Substitutions in a minibinder against an Actinomycetes immunity protein

The target was immunity protein 10 of a polymorphic toxin system from Actinomycetes.

Target sequence: MITVQFTVRPGQGDPSGFDLGDMSVTGGLGTADSAGRTPDQGMMIYLSVTQLLDSLRAFLSGNGKTLTFTGVDTSFSLVFRRSKDGISVAFKDGIIARTASDELASAVLGAAESLSLTLPPGDPAAPDYADALAAFRPLVSRHEHGGGH

Starting minibinder sequence: ERLRARARIETPDGEGTLEADIRFERTGRRYDFEADITVNLPSGRSLPLRLRFDVWRIHDALEDDAGAVRIAAELAQKRFGITFRLEIEELE

Co-folded model of the target and the binder:
């Protein structure tokens, strides 16, 4: 089981596609959180999520063994590794989750959809974010049919 | 494509400068955006920022040199938690 949250930091004036924000990823083995760290690992959240959606889509759709994601203007980083049994997620060299790829994709999409509600529609960053979401959604809507066996 | 800019900035504490070296290049349907930005505050403090990210459609910034500088200025304002007015002095 994996939980993903993307948040915008308060107190940044008018909403903007360049706002700073945070990622939080919680699994059965630990938590990766960009907030509250020294040094701070907050990031330009909309740009970072756009890049995460694109890179994770390519990773989950391909055969690569490892994806290293780093947020925009931060050292916050996640490492995703493929195995026969699913995807491991690591933060600071420690595994925080082992999860199925569809469960990971669903958690990331849900968090990204929630974040999209705060991005102004006319913002320069909005089209790229929307395109990344649209490209990512099919990974989640493709699911096993016919019930369980 | 490369753009160098100098701008005067007006902050609540006085006048400073912003310098930007912006590179962008179309790779297929994306633009690679890379910026080296330095904000020089009235106090004499220098605040550097280096960014790289991929874009598809920050069209105004990529099709208008002044727009690209305004995006760089907004990024700096957000990153450093400062507010200023921008007056572009030089574009190269």
């Amino acid at each position: 089981m994996i939980t993903v949250q993307f948040t915008v930091r308060p107190g940044q004036g008018d909403p903007s596609g360049f706002d700073l924000g945070d990622m939080s990823v919680t699994g059965g083995l630990g938590t990766a959180d960009s907030a509250g760290r020294t040094p701070d690992q907050g990031m330009m959240i909309y740009l970072s999520v756009t890049q995460l959606l694109d890179s994770l889509r390519a990773f989950l759709s391909g055969n690569g063994k490892t994806l290293t994601f780093t947020g925009v203007d931060t050292s916050f980083s996640l490492v995703f590794r493929r195995s026969k049994d699913g995807i491991s997620v690591a933060f600071k060299d420690g595994i925080i989750a082992r999860t199925a790829s569809d469960e990971l994709a669903s958690a990331v999409l849900g968090a990204a959809e929630s974040l999209s509600l705060t991005l102004p529609p006319g913002d320069p960053a909005a089209p790229d974010y929307a395109d990344a979401l649209a490209a990512f959604r099919p990974l989640v809507s493709r699911h096993e049919h016919g019930g369980g066996h | 494509e490369r753009l160098r800019a100098r701008a005067r900035i007006e902050t609540p504490d006085g006048e400073g400068t912003l310098e930007a070296d912006i590179r962008f290049e179309r790779t297929g349907r994306r633009y690679d955006f890379e910026a080296d930005i330095t904000v020089n505050l009235p106090s004499g403090r220098s605040l550097p920022l280096r960014l790289r990210f991929d874009v598809w459609r920050i069209h105004d910034a990529l099709e208008d040199d002044a727009g690209a500088v305004r995006i760089a200025a907004e990024l700096a304002q957000k990153r450093f938690g400062i507010t200023f007015r921008l007056e572009i002095e030089e574009l190269e």

All structures and changes in binding described here were predicted by a computational model, and none was measured.

The first design changed the binder's isoleucine 71 to phenylalanine, and predicted affinity fell sharply. From the binder's first helix, Ile71 had rested against Phe18 in a target loop. The variant could not be placed on the target with confidence, so its contacts offered no explanation, though the larger ring may have fitted poorly in these surroundings. The starting design remained the parent sequence, the best so far and the basis for the next substitution.

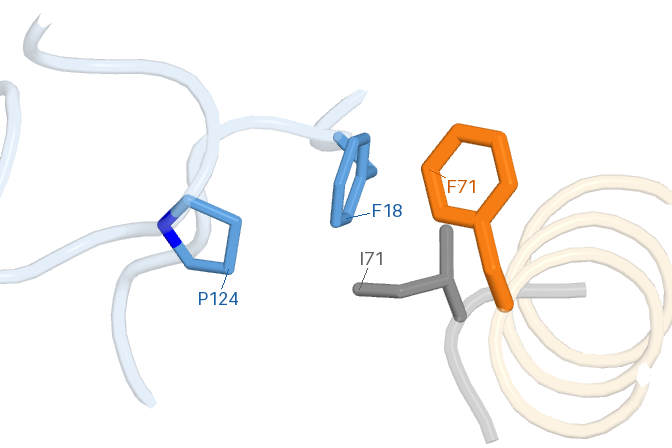
Isoleucine 71 to phenylalanine, with the old side chain in gray, the new one in orange, and target Phe18 and Pro124 in blue. In every panel, a dashed line is a polar contact in that particular model; the text counts only contacts that most of the models share.

Changing arginine 79 to methionine, on the same helix, was predicted to be very damaging. Arg79 had formed a salt bridge with target Asp73 and hydrogen bonds to the backbone of target Gly42 and Asp73. Methionine keeps much of the length but has neither the charge nor the hydrogen bond donors, which probably explains why no reliable complex emerged.

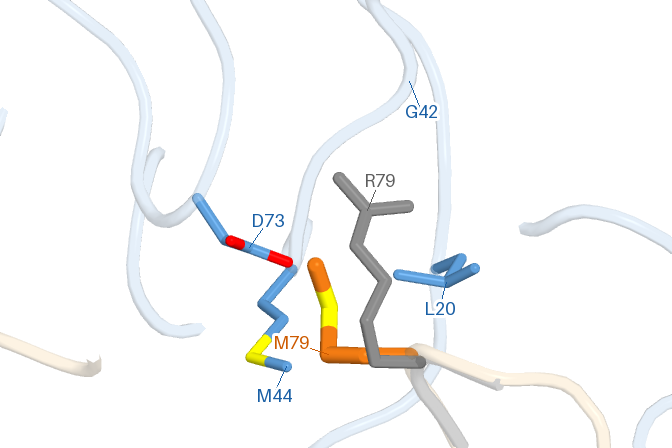
Arginine 79 to methionine, overlaid on the parent's pose, with target Leu20, Gly42, Met44 and Asp73.

With arginine 79 to glutamate, predicted affinity also decreased steeply. The variant's position on the target was uncertain, but in the parent's arrangement its carboxylate would have faced target Asp73 and nearby backbone carbonyls, all partners better suited to a positive group. Arg79 was retained.

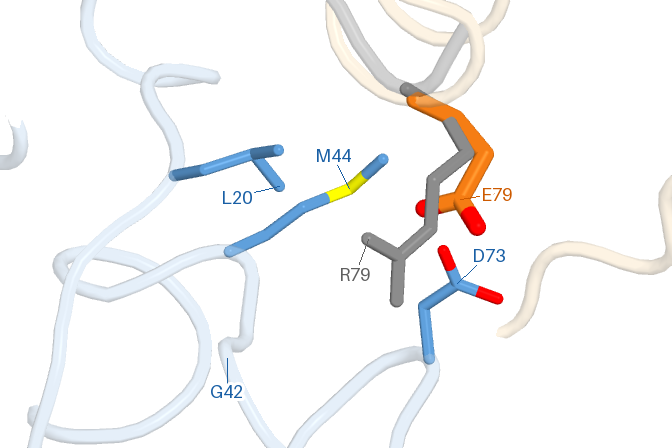
Arginine 79 to glutamate, superimposed on the parent's pose, near target Leu20, Gly42, Met44 and Asp73.

Phenylalanine 53 to leucine, in the binder's fourth strand, was expected to hurt binding. The ring had lain against target Leu47 and Val72, whereas leucine reached only Leu47. Elsewhere, binder Lys78 lost its packing against target Asp19. Leucine was apparently too small to span this hydrophobic patch, and the parent sequence kept phenylalanine.

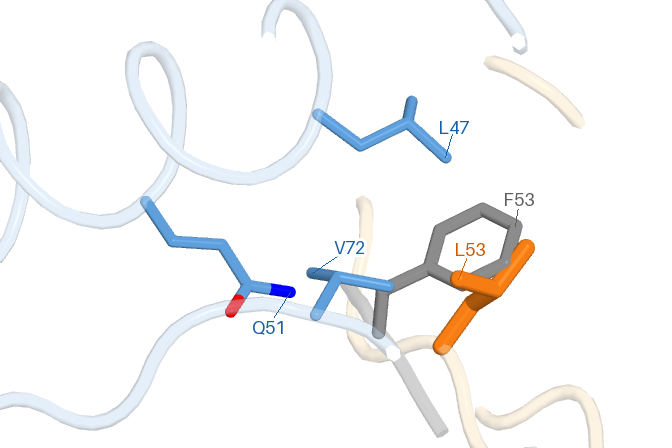
Phenylalanine 53 to leucine, with target Leu47, Gln51 and Val72.

In the same strand, leucine 49 to alanine caused a large fall in predicted affinity. Leu49 had only grazed target Asp73, yet the variant had no dependable binding mode. So slight a contact does not account for the loss. The long side chain may instead have supported the binder's own structure, and it was left in place.

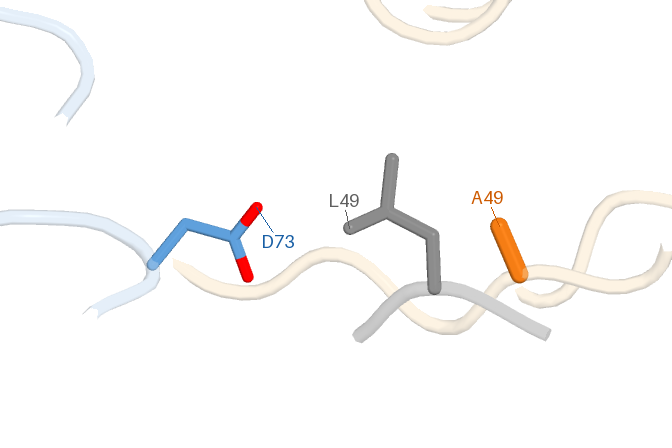
Leucine 49 to alanine, beside target Asp73.

The next design took lysine 78 to isoleucine and was predicted to be severely damaging. From the helix, Lys78 had leaned on target Phe18 and Asp19, formed a salt bridge with Asp19, and donated hydrogen bonds to the backbone of target Gln12 and Asp14. A short, branched hydrocarbon can make none of those polar interactions, a likely reason why the complex could not be modelled confidently. The parent sequence was unchanged.

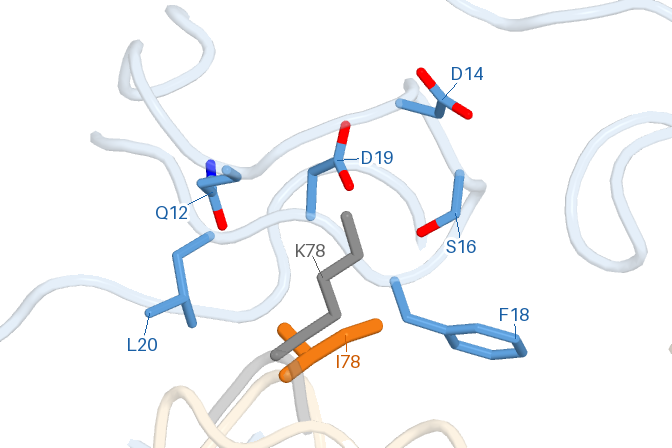
Lysine 78 to isoleucine, among target residues including Gln12, Asp14, Phe18 and Asp19.

Changing leucine 75 to alanine increased predicted affinity. This helix leucine had touched target Phe18 and Met44, and alanine kept only the contact with Phe18. The contacts alone do not explain the gain. One possibility is that a small side chain let the helix settle more comfortably against the target. The Ala75 design became the parent sequence.

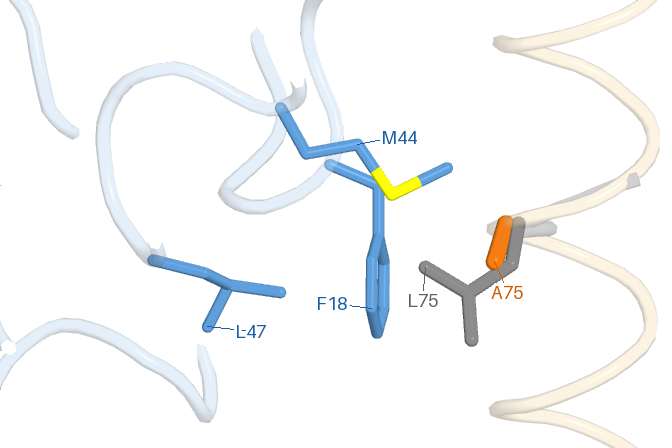
Leucine 75 to alanine, with target Phe18, Met44 and Leu47.

Isoleucine 58 to valine, in a binder loop, was predicted to be tolerated, leaving affinity about the same. Isoleucine had sat against target Pro124, while the shorter valine merely brushed Pro124 and Asp128. That packing seems to have contributed little. With no advantage, valine was not carried forward.

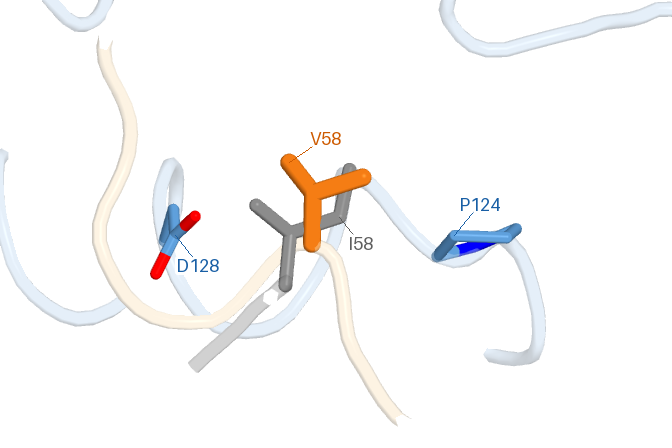
Isoleucine 58 to valine, near target Pro124 and Asp128.

On changing the binder's aspartate 54 to tyrosine, in the fourth strand, predicted affinity rose. The backbone hydrogen bond to target Gln51 survived, and tyrosine added packing against that residue. In the adjoining binder loop, His59 gained contact with target Pro124 and a hydrogen bond to its backbone, although Arg57 lost its backbone hydrogen bond to target Asp128. The ring probably helped by covering more of the target helix, and removing a negative charge near the target's own Asp54 may also have contributed. Tyr54 joined Ala75 in the parent sequence.

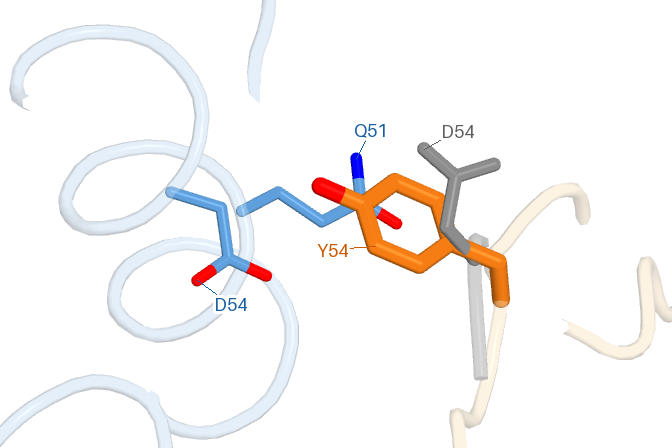
Binder aspartate 54 to tyrosine, with the target's Gln51 and Asp54.

Lysine 78 to tyrosine lowered predicted affinity greatly. No trustworthy arrangement of the two proteins was obtained. Tyrosine can donate a hydrogen bond, but its rigid, neutral side chain was presumably a poor replacement for a flexible, charged one that reached both target Asp19 and the neighbouring loop backbone. Lys78 stayed.

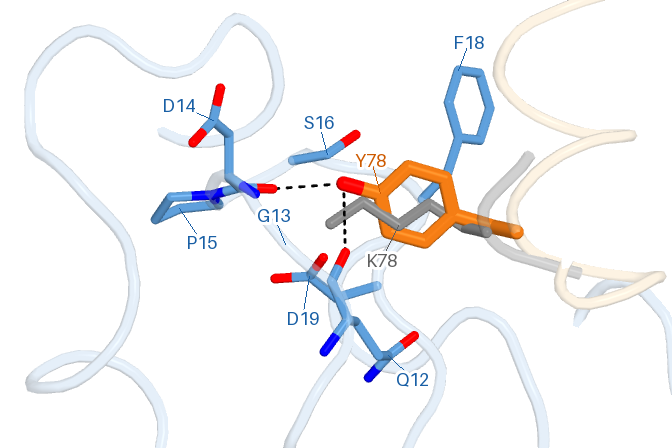
Lysine 78 to tyrosine, beside target residues including Gln12, Asp14, Phe18 and Asp19.

Lysine 78 to leucine was likewise expected to hurt badly, and was set aside. Leucine still lay against target Phe18, but the salt bridge to Asp19 and the hydrogen bonds to the backbone of Gln12 and Asp14 were gone. So were the hydrogen bonds between binder His59 and target Pro124, and between binder Glu74 and target Ser16. Taken with isoleucine and tyrosine, this suggested that position 78 depended on its charged tip and that hydrophobic contact was insufficient.

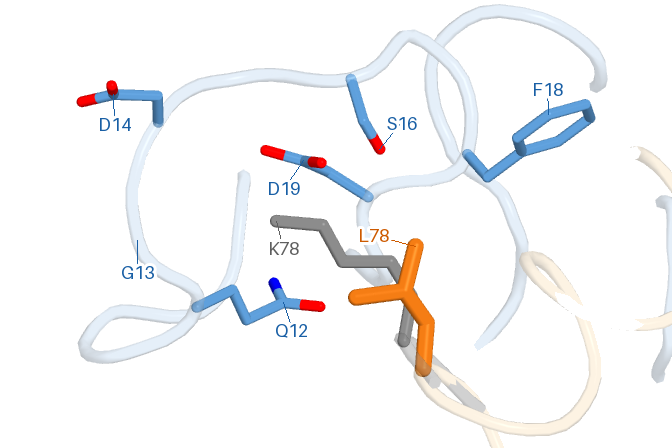
Lysine 78 to leucine, with target Gln12, Gly13, Asp14, Ser16, Phe18 and Asp19.

Isoleucine 71 to phenylalanine was then made in the parent sequence carrying Tyr54 and Ala75, where it was predicted to be advantageous. Like isoleucine, the ring met target Phe18. Around it the interface adjusted: binder Leu51 gained contact with target Asp73, and binder Trp56 with target Thr50 and Ala132, while binder Phe53 lost contact with Phe18. This design became the parent sequence.

The same substitution had been very damaging to predicted affinity in the starting design. Position 75 lies one helical turn from 71, so alanine there may have made room for the two aromatic rings to meet. Position 54 had changed as well, however, and the reversal cannot be assigned to Ala75 alone.

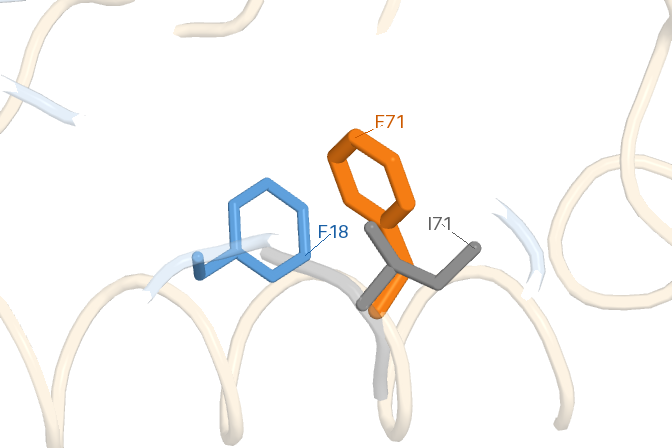
Isoleucine 71 to phenylalanine, next to target Phe18.

Valine 55 to histidine, in the fourth strand, brought a steep decrease in predicted affinity. Valine had made only glancing contact with target Asp128, and histidine found no consistent partner on the target. Binder Tyr54 lost its packing against target Gln51 and a hydrogen bond it had been making to target Asp54, and binder Leu51 lost contact with target Asp73. Binder Trp56 gained contact with target Leu47 and binder Arg57 recovered its backbone hydrogen bond to Asp128, but these did not compensate. The larger, polar residue may have disturbed the seating of the strand. Valine was kept.

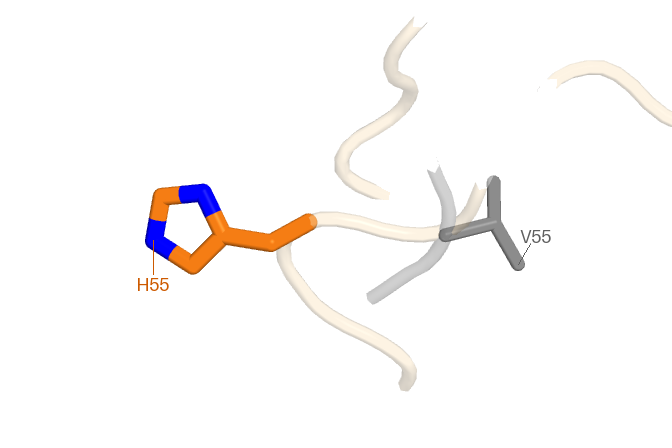
Valine 55 to histidine, with the parent overlaid on the variant's pose and no target residue near enough to draw.

With arginine 79 to aspartate, predicted affinity fell. In the parent sequence, arginine touched target Leu20 in addition to bridging to Asp73 and bonding to the backbone of Gly42 and Asp73. Aspartate gave up all of this and put a negative charge near Asp73, which was probably repulsive. The binder also adopted a different pose, so the size of the loss may reflect more than the local change. The substitution was dropped.

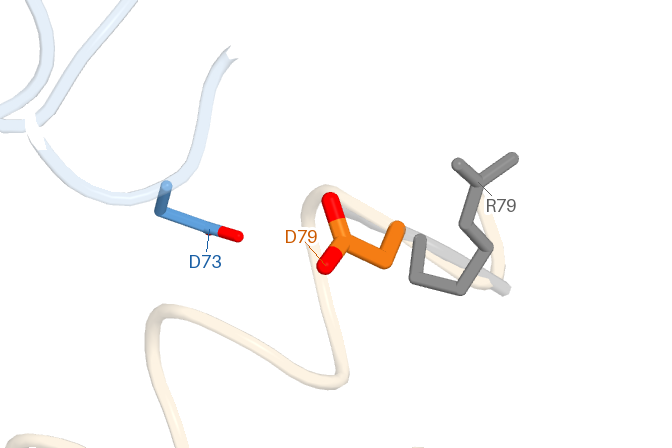
Arginine 79 to aspartate near target Asp73, with the parent overlaid on the variant's pose.

Leucine 49 to arginine was predicted to be damaging. It turned a marginal contact with target Asp73 into a salt bridge, but other contacts shifted. Binder Arg57 exchanged a salt bridge with target Asp128 for a backbone hydrogen bond, binder Ile58 replaced His59 against target Pro124, and binder Tyr54 lost packing against target Asp54, while binder Phe53 regained target Phe18. Together with the alanine result, this suggested a structural role for leucine that an extra ion pair could not make up for. Leu49 remained.

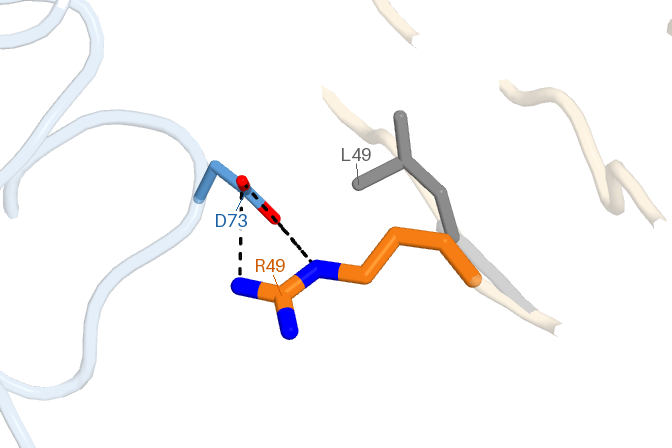
Leucine 49 to arginine, with target Asp73.

Arginine 79 to glutamate, repeated in the current parent sequence, again made predicted affinity fall sharply. The carboxylate sat close to target Asp73 with none of arginine's interactions, and binder Arg57 lost its salt bridge to target Asp128. Since neutral methionine had also fared very badly, repulsion was probably only part of the cost, alongside the loss of arginine's own bonds. The parent sequence kept Arg79.

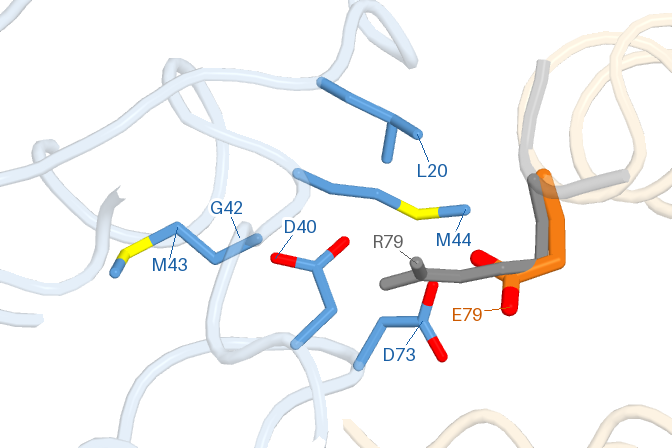
Arginine 79 to glutamate, among target Leu20, Asp40, Gly42, Met43, Met44 and Asp73.

Changing arginine 50 to lysine left predicted affinity essentially unchanged. At this fourth-strand position, either residue only skimmed target Asp73. Packing of binder Trp56 against target Thr50 and of binder Glu74 against target Ser16 was lost without evident cost. A peripheral position seemed to accept either positive side chain, and arginine was retained.

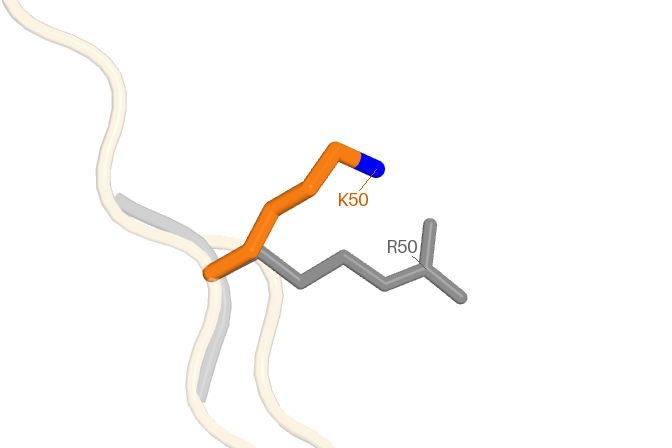
Arginine 50 to lysine, with no target residue close enough to be shown.

Leucine 51 to valine, one residue along the strand, decreased predicted affinity. Leucine had reached target Met44 and Asp73, whereas valine touched only Met44. Valine generally suits a strand, but here it was probably too short to cover the same surface, and it was not adopted.

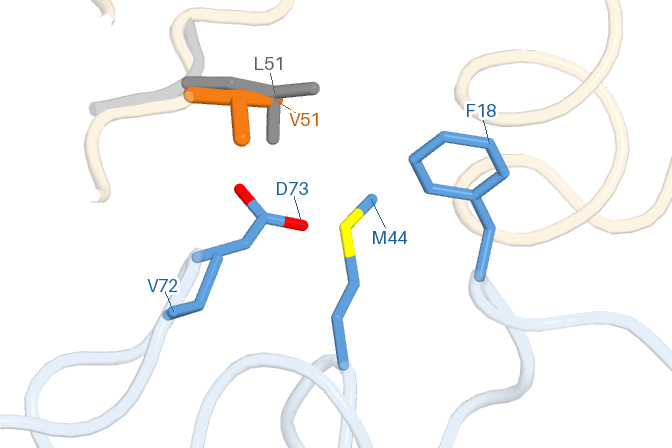
Leucine 51 to valine, with target Phe18, Met44, Val72 and Asp73.

The best design overall combined aspartate 54 to tyrosine, isoleucine 71 to phenylalanine and leucine 75 to alanine. Its predicted affinity was far higher than that of the starting design, and its interface was modelled with confidence.

Final sequence: ERLRARARIETPDGEGTLEADIRFERTGRRYDFEADITVNLPSGRSLPLRLRFYVWRIHDALEDDAGAVRFAAEAAQKRFGITFRLEIEELE

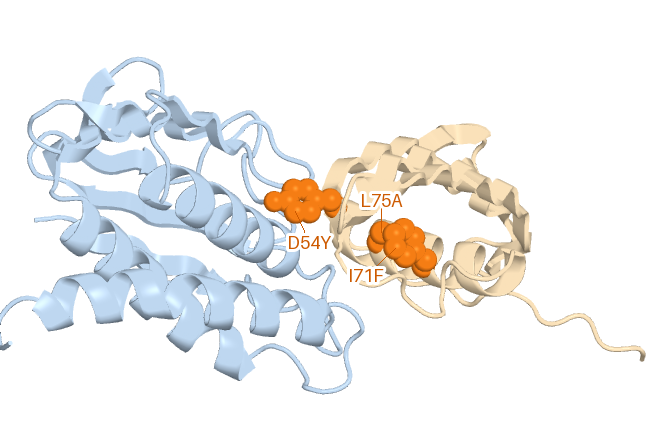
The whole final complex, with the target in pale blue, the binder in pale orange, and side chains that differ from the start as orange spheres.

Against this target, the predictions favored long, positive side chains that could reach both an aspartate and the loop backbone around it. Binder Lys78 did this at target Asp19, Gln12 and Asp14, and binder Arg79 at target Asp73 and Gly42. Every replacement tried at either position lowered predicted affinity. The hydrophobic contacts called for side chains of the appropriate size: on the binder's helix, aromatic Phe71 together with small Ala75 against target Phe18, and on its strand, Leu51 reaching target Met44 and Asp73 and Phe53 spanning target Leu47 and Val72.

The predictions also preferred tyrosine to aspartate at binder position 54, facing target Gln51 and Asp54. In the following binder loop, Trp56 lay against target Thr50, Asp54, Asp128, Asp131 and Ala132, and Arg57 paired with Asp128 and Asp131, although neither position was varied. The changes to avoid, on these predictions, were removing or reversing the positive charges on the helix at 78 and 79, shrinking the side chains at 51 or 53, and introducing Phe71 on its own. Leu49 and Val55 were also best preserved, even though they made little direct contact with the target.